# A nanobody against a MoaD-related domain

The starting design was a nanobody modelled against a bacterial molybdopterin cofactor biosynthesis MoaD-related C-terminal domain-containing protein.

Target: MKRLELRNVPAKLIRGYLVSEFGGGEQPDGSVEGEGWVVRFEDGEPVRFGPHTVVPVLFVEIEGSEAGRATAFVIRRSLRGGG

Starting binder, numbered sequentially rather than by an antibody scheme: QVQLQESGGGLVAAGGSLRLSCAASGNISSFDRLGWYRQAPGKERELVASILIGDIIIYADSVKGRFTISRDNAKNTVYLAMASLKPEDTAVYYCAADNFDYGTYNIHGADNYAYWGQGTQVTVSS

This is the structural model for those sequences.
Amino acid sequence: MKRLELRNVPAKLIRGYLVSEFGGGEQPDGSVEGEGWVVRFEDGEPVRFGPHTVVPVLFVEIEGSEAGRATAFVIRRSLRGGG
Amino acid sequence: QVQLQESGGGLVAAGGSLRLSCAASGNISSFDRLGWYRQAPGKERELVASILIGDIIIYADSVKGRFTISRDNAKNTVYLAMASLKPEDTAVYYCAADNFDYGTYNIHGADNYAYWGQGTQVTVSS
């Protein structure tokens, strides 16, 4: 199981990409499942950088025989959103 | 258990070039991330460049356009080509390798790397 910390990336965005571009199906609990992989989301405590900057944190858990491919996909899509 | 050994550091004039090498004792193609980090005196260790799973490459903003990370899987070696060097690049440079299976991973940070080299000094004179 792989667990990522993403910053400035909303779960809705990553979920949408997994469904539209990676063959995923959204589940009632907000997870996304595909052939050989499952991706789960958890909001983390925001990180504060000085008095004026608060950065949202998203934890993404990825498991299954295809977790490596799914992890690479999530990272690639997350970089477009927040660099 | 994988061991990492950096080489190629040294003293170089500003505007010059160096190529760092990181020899691994094991198969580097199996890692989820391979990276170069640096630590200047009095500063925290920071990302320079990394190769992530899926061949995704990340650079620190301060080195984009000047540094290139690459790897040779057949030689189990990771490289950092450094050009247009500035005095601000003076630091100990560390090679690191990890898989995303042992904790929680921020792909831009230095936390939770399983393997680190001992470091190689790069000194850029003005």

All structures and outcomes here were computed, not measured.

The binder spanned a helix and a strand. In CDR2, Ile53, Ile56 and Ile58 lay along the target helix from Gly68 to Leu79, and the Gly54 backbone hydrogen-bonded to target Arg76. In CDR3, Tyr105 paired backbones with the target strand at Arg3 and Glu5, Thr104 hydrogen-bonded to target Arg3, Phe100 bridged strand and helix, and Ile107 leaned on the helix. Binder Asp32 (CDR1) and Asp101 (CDR3) formed salt bridges with target Lys2.

Each variant was built from and compared with the incumbent, the best design so far.

## Ile56Leu and Asp101Tyr

Incorporating Ile56Leu and Asp101Tyr was predicted to reduce affinity sharply, so the starting design remained the incumbent. The variant could not be placed reliably. Leucine altered the branching against target Ala72, Ile75 and Arg76, while tyrosine removed a charge paired with target Lys2; either may have mattered.

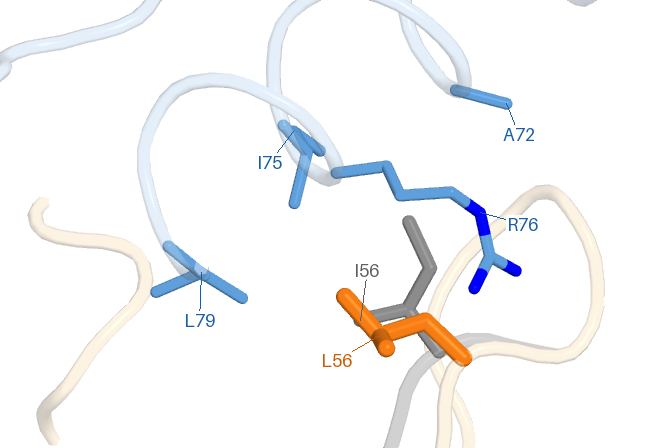
Ile56Leu beside target Ala72, Ile75, Arg76 and Leu79, with the old side chain gray, the new orange and target residues blue. Dashes in these pictures mark polar contacts in a single prediction; the text counts only contacts that most of the models share.

## Phe100Met, Asp101Glu and Tyr105His

With Phe100Met, Asp101Glu and Tyr105His, the modelled binder appeared to bind more tightly and became the incumbent. His105 preserved the strand pairing, and the binder's Asn99 backbone gained a hydrogen bond to target Lys2. Yet Met100 only grazed the target where phenylalanine had nestled, and Glu101 lacked the salt bridge, so the contacts did not readily explain the gain.

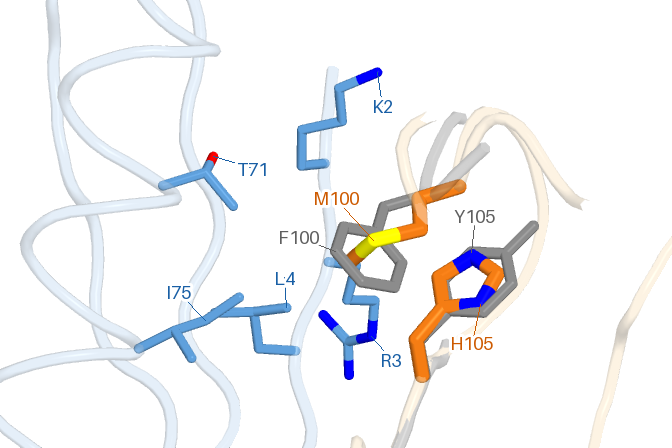
Phe100Met and Tyr105His near target Lys2, Arg3, Leu4, Thr71 and Ile75.

## His105Tyr and Asn106Gly

With His105Tyr and Asn106Gly, the binder was predicted to hold the target far less firmly, and both were dropped. Tyr105 kept the pairing and added contact with target Leu4 and Ile75, but Gly106 gave up most of asparagine's contact with target Glu5. Glycine may also have made CDR3 too flexible.

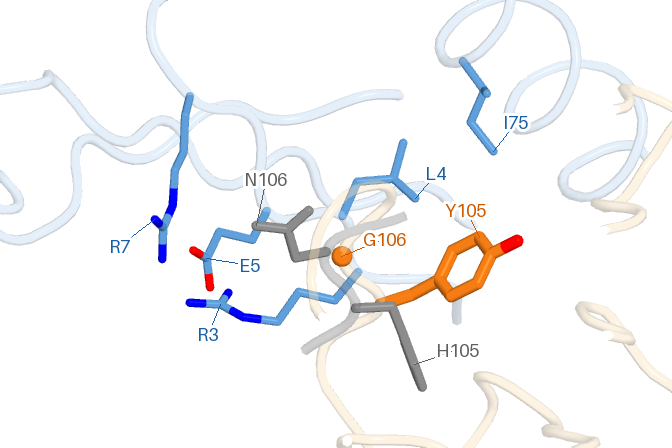
His105Tyr and Asn106Gly near target Arg3, Leu4, Glu5, Arg7 and Ile75.

## Leu52Thr, Met100Leu and His105Phe

The predicted grip of the Leu52Thr, Met100Leu and His105Phe variant loosened greatly, and the incumbent stood. No dependable arrangement emerged. Threonine brought polarity to CDR2 near hydrophobic target Ile75, while both CDR3 substitutions reshaped side chains beside the target strand.

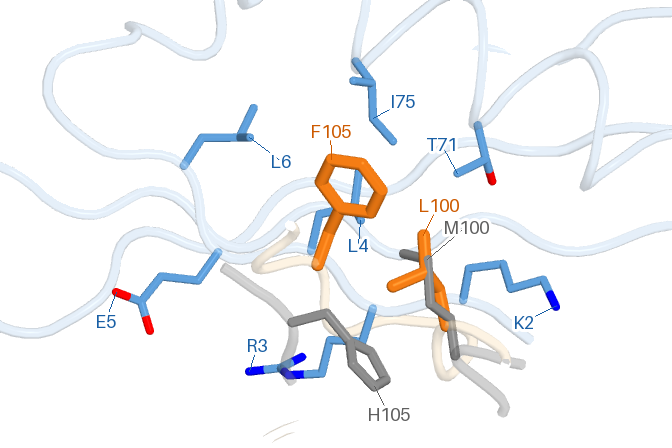
His105Phe and Met100Leu, laid onto the earlier design's pose, near target Lys2, Arg3, Leu4 and Glu5.

## Leu52Ile, Glu101Asp and Asn106Ser

Carrying Leu52Ile, Glu101Asp and Asn106Ser, the binder formed a much weaker predicted interaction and was set aside. Asp101 restored the salt bridge to target Lys2, Ile52 still only brushed target Ile75, and the shorter Ser106 largely withdrew from target Glu5. Regaining a salt bridge did not guarantee a better design.

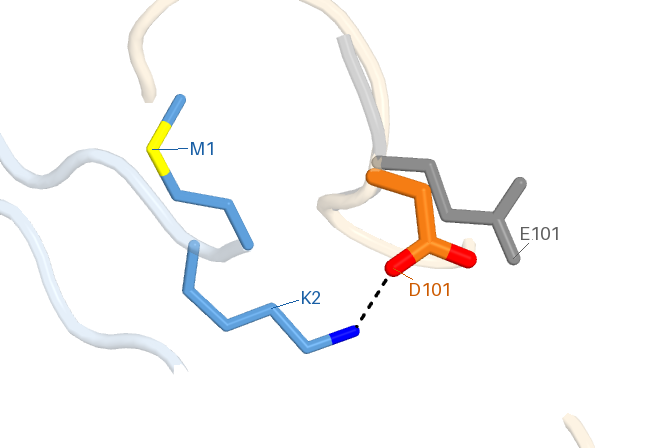
Glu101Asp beside target Met1 and Lys2.

## Met100Leu, His105Phe and Asn106Ser

When Met100Leu, His105Phe and Asn106Ser were introduced, predicted binding weakened greatly, leaving the incumbent unchanged. Phe105 maintained the pairing and Leu100 touched the target only lightly. Ser106 again drew back from target Glu5, and binder Asn99 lost its hydrogen bond to target Lys2, suggesting a poorer fit along the strand.

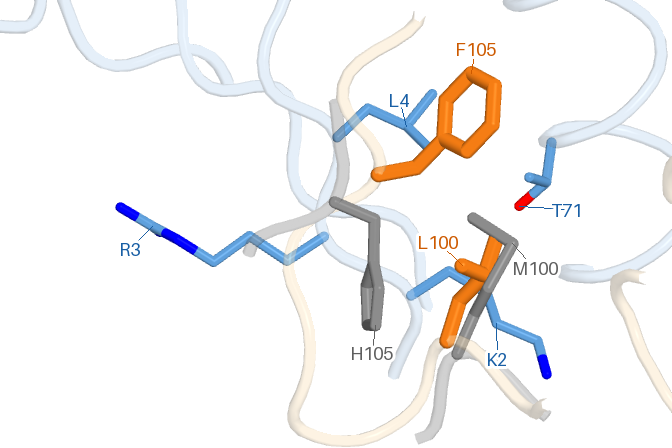
His105Phe and Met100Leu near target Lys2, Arg3, Leu4 and Thr71.

## Gly103Glu and Asn106Glu

Incorporating Gly103Glu and Asn106Glu reduced predicted affinity, and neither was kept. Glu103, like glycine, only skimmed target Arg3. Glu106 shifted from target Glu5 to Arg7, plausibly favoring the opposite charge. Binder Met100 and Glu101 gained polar contacts, but Asn99 lost its hydrogen bond and Thr104 its packing against target Arg3.

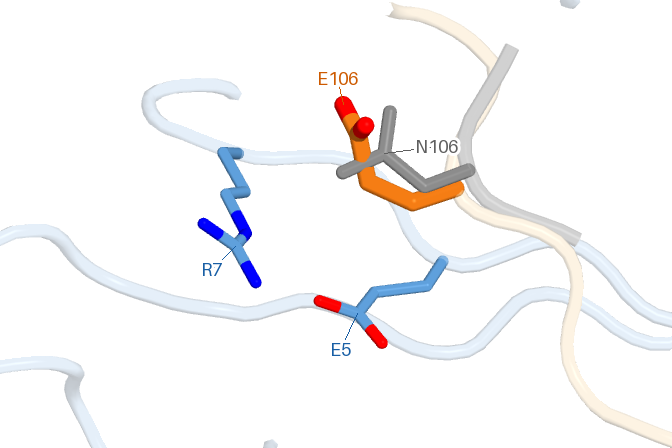
Asn106Glu beside target Glu5 and Arg7.

## Ile57Thr, His108Trp and Asp111Gly

With Ile57Thr, His108Trp and Asp111Gly, the binder appeared to bind more tightly in the prediction, and all were carried forward. Tryptophan's broad ring rested against target Leu79, which histidine had scarcely reached, and binder Ile53 gained contact with target Thr71. Covering leucine was a plausible benefit, although positions 57 and 111, neither in lasting contact before or after, could have acted indirectly.

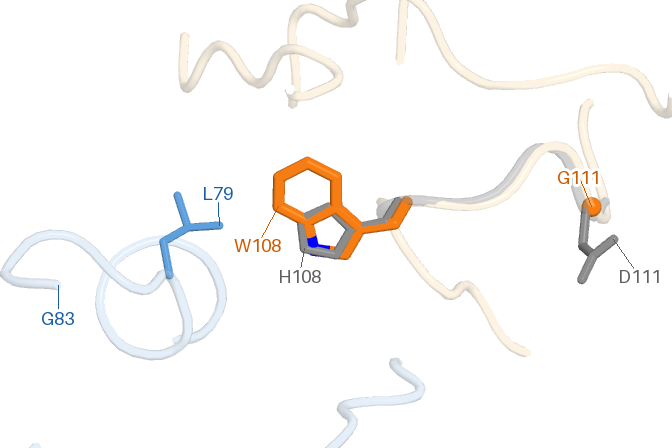
His108Trp and Asp111Gly with target Leu79 and Gly83.

## Ile53Ala, Asn106Ala and Trp108Tyr

With Ile53Ala, Asn106Ala and Trp108Tyr, the binder was expected to hold the target far less firmly, and the incumbent stayed. Its placement was uncertain. Every side chain shrank, presumably leaving less surface against the target's helix and Glu5.

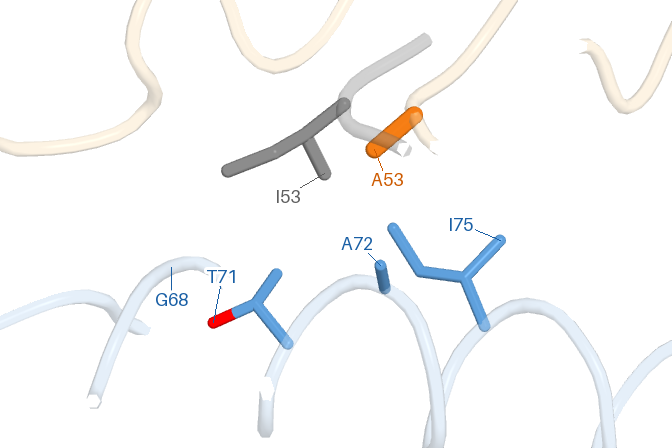
Ile53Ala near target Gly68, Thr71, Ala72 and Ile75.

## Asp32Pro and Ile53Leu

The computed grip of the Asp32Pro and Ile53Leu variant loosened drastically, so it was discarded. No clear binding geometry emerged. Proline could not supply aspartate's salt bridge to target Lys2, and leucine may have fitted poorly over target Gly68 and Ala72.

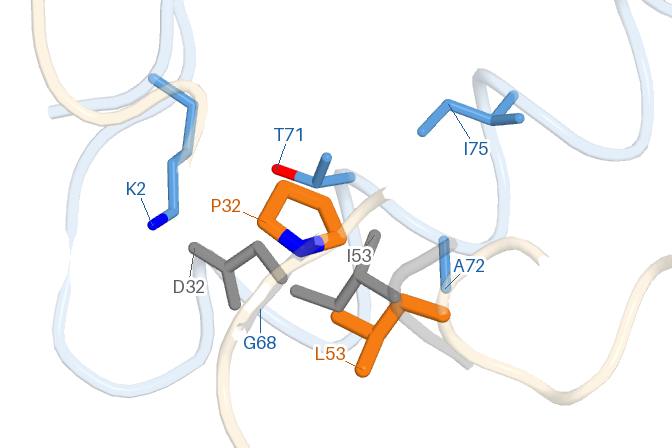
Ile53Leu and Asp32Pro near target Lys2, Gly68, Thr71 and Ala72.

## Asn99Val and Ile107Thr

Carrying Asn99Val and Ile107Thr, the binder formed a far weaker predicted interaction, and neither was retained. The modelled complex was unreliable. Asn99 had bonded to target Lys2 through its backbone, which valine could in principle also do, whereas threonine introduced a hydroxyl where isoleucine had met hydrophobic target Ile75.

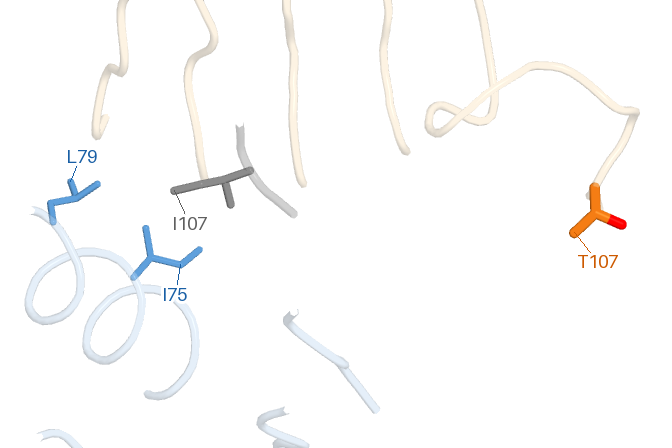
Ile107Thr, laid onto the earlier design's pose, beside target Ile75 and Leu79.

## Ile53Leu, Asn106Trp and Trp108Lys

When Ile53Leu, Asn106Trp and Trp108Lys were introduced, predicted binding fell steeply, and the incumbent held. No trustworthy placement was found. Besides reshaping the helix contact at position 53, the variant added bulk near target Glu5 and charge near target Leu79, both potentially costly.

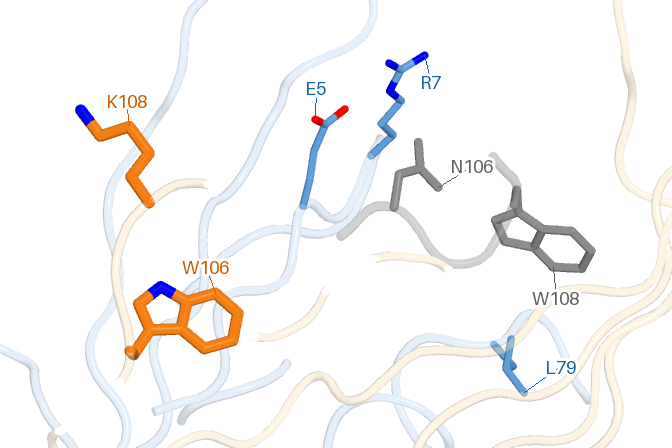
Asn106Trp and Trp108Lys, laid onto the earlier design's pose, near target Glu5, Arg7 and Leu79.

## Gly54Ser, Ile56Leu and Gly103Val

Incorporating Gly54Ser, Ile56Leu and Gly103Val greatly reduced predicted affinity, and none was kept. The binder's position was unresolved. Ile56Leu again changed a helix contact, and replacing glycines may have restricted the backbone near target Arg76 and Arg3.

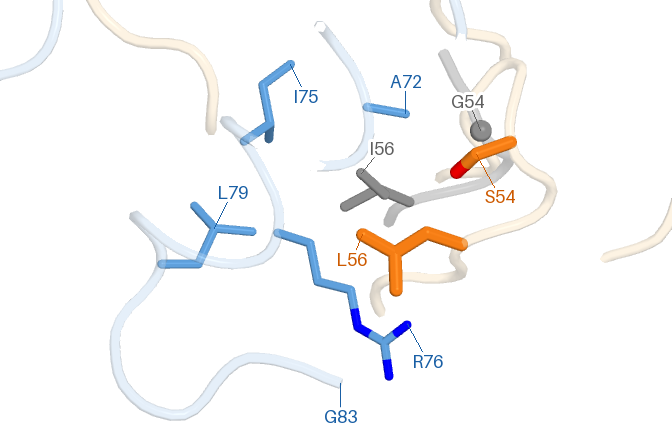
Ile56Leu and Gly54Ser near target Ala72, Ile75, Arg76 and Leu79.

## Leu52Val and Asn99Pro

With Leu52Val and Asn99Pro, the modelled binder appeared to bind more tightly and became the incumbent. Val52 settled against target Ile75, which leucine had only brushed. Pro99 kept the backbone hydrogen bond to target Lys2, and binder Met100 now both hydrogen-bonded to and lay against that lysine, although binder Ile58 left target Leu79. Proline may have stiffened CDR3 in a useful shape.

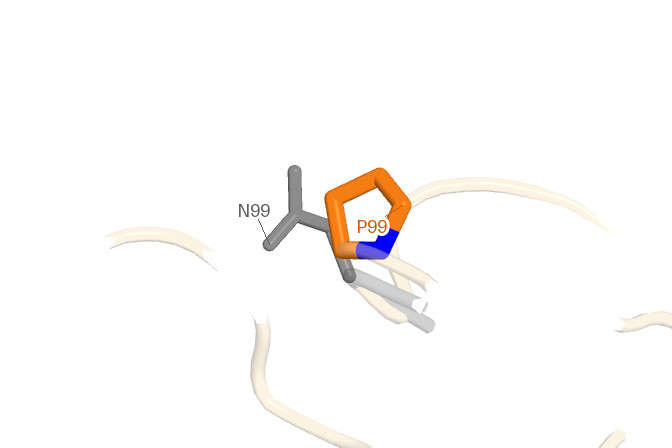
Asn99Pro, with no target residue close enough to be drawn.

## Asp32Tyr, Met100Ser and Trp108Gln

With Asp32Tyr, Met100Ser and Trp108Gln, the predicted hold on the target was far less firm, and all were rejected. The complex was poorly defined. The variant removed a charge and a long side chain from around target Lys2, along with the ring covering target Leu79.

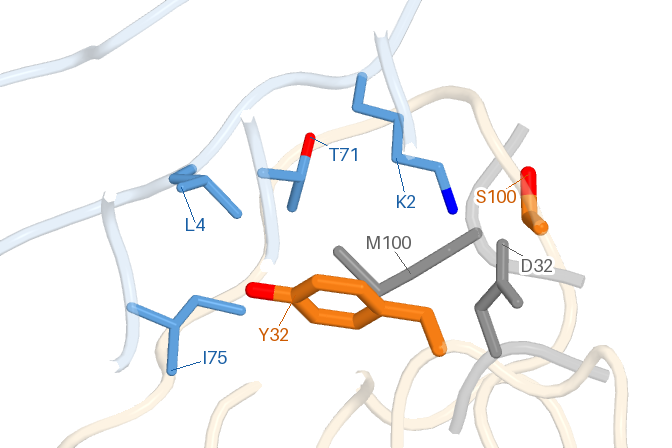
Asp32Tyr and Met100Ser near target Lys2, Leu4, Thr71 and Ile75.

## Ile53Ser, Ile56His and Pro99Lys

The predicted grip of the Ile53Ser, Ile56His and Pro99Lys variant loosened greatly, leaving the incumbent in place. No convincing arrangement emerged. Polar groups replaced isoleucines on the target helix, and the new lysine may have been repelled by target Lys2.

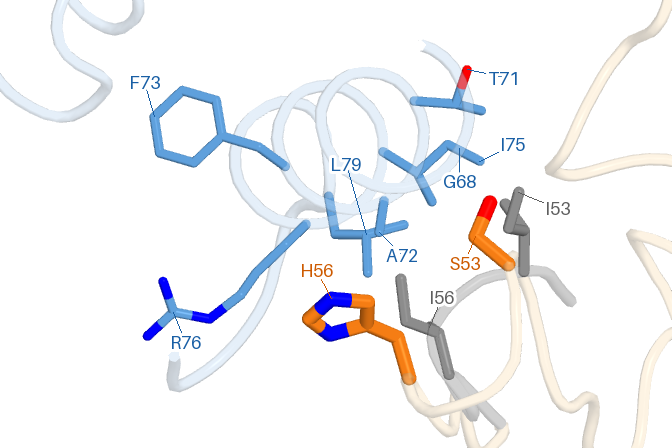
Ile53Ser and Ile56His near target Gly68, Thr71, Ala72, Ile75 and Arg76.

## Ile53Val, Ile56Met and Pro99Ile

Carrying Ile53Val, Ile56Met and Pro99Ile, the binder formed a much weaker predicted interaction and was dropped. Val53 and Met56 met the same target residues as before, and Ile99 kept its backbone bond. Binder Met100, however, lost its hydrogen bond and packing with target Lys2, consistent with proline having positioned it.

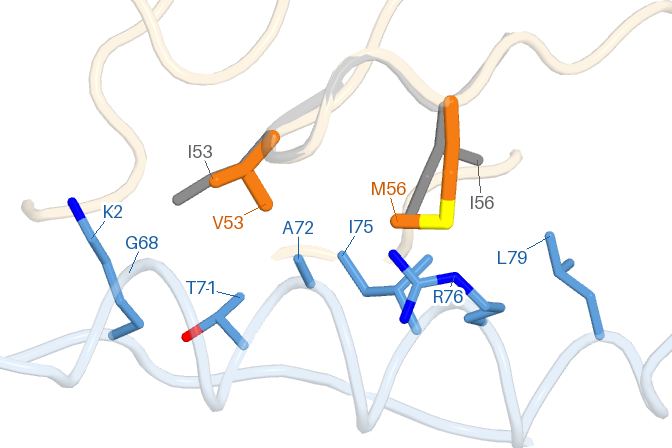
Ile53Val and Ile56Met near target Gly68, Thr71, Ala72, Ile75 and Arg76.

## Ile53Thr, Gly54Thr and His105Tyr

When Ile53Thr, Gly54Thr and His105Tyr were introduced, predicted binding weakened greatly, and the incumbent remained. Thr53 kept target Ala72 but lost Gly68 and Thr71, and Thr54 lacked glycine's hydrogen bond to target Arg76. Tyr105 preserved the pairing, but binder Met100 no longer lay against target Lys2. A new salt bridge from binder Asp55 to target Arg76 apparently could not compensate.

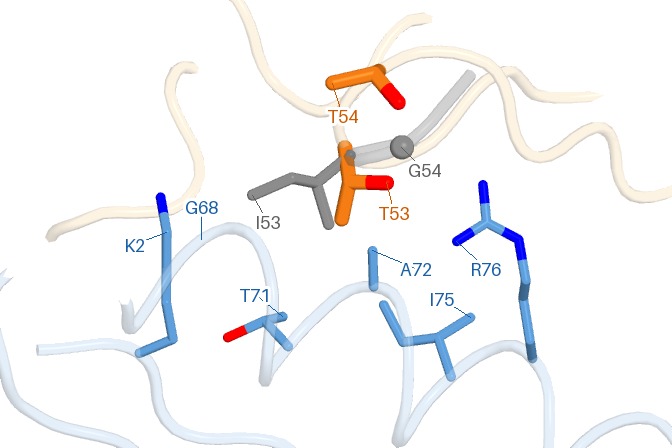
Ile53Thr and Gly54Thr near target Gly68, Thr71, Ala72 and Arg76.

## The final design

The best design carried Leu52Val, Ile57Thr, Asn99Pro, Phe100Met, Asp101Glu, Tyr105His, His108Trp and Asp111Gly. It was predicted to bind far better than the start, through a confidently modelled interface in which Glu101 formed a salt bridge with target Lys2.

Final binder: QVQLQESGGGLVAAGGSLRLSCAASGNISSFDRLGWYRQAPGKERELVASIVIGDITIYADSVKGRFTISRDNAKNTVYLAMASLKPEDTAVYYCAADPMEYGTHNIWGAGNYAYWGQGTQVTVSS

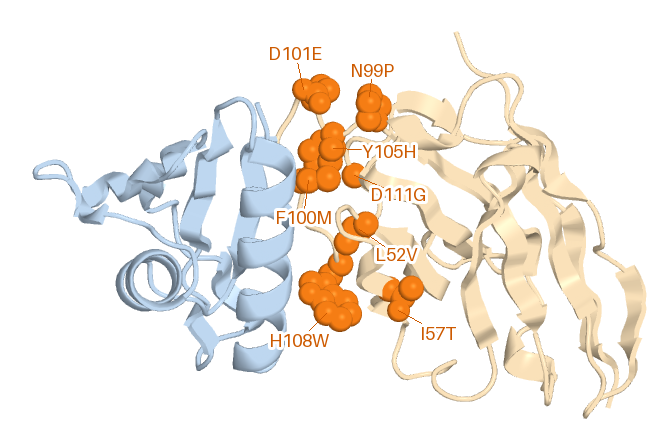
The final complex, with the target pale blue, the binder pale orange and side chains differing from the start as orange spheres.

## What this target wants

Because substitutions always came in groups, individual preferences remain inferences.

Along the target helix, the predictions favored hydrophobic binder side chains: Ile53 over Gly68, Thr71 and Ala72; Ile56 over Ala72, Ile75 and Arg76; Val52 and Ile107 against Ile75; and Trp108 on Leu79. Binder Gly54 supplied a backbone hydrogen bond to target Arg76.

Around target Lys2, they favored the binder's acidic Asp32 and Glu101, with backbone bonds from rigid Pro99 and long, flexible Met100. Further along the strand, they favored small, polar binder Thr104 at target Arg3, His105 pairing backbones with target Arg3 and Glu5, and neutral Asn106 against target Glu5.

The predictions argued against polar replacements on the helix, removing the acids near target Lys2, and replacing binder Gly54, Gly103 or Asn106. Even conservative swaps of binder Ile53 or Ile56 appeared only in variants predicted to bind far more weakly.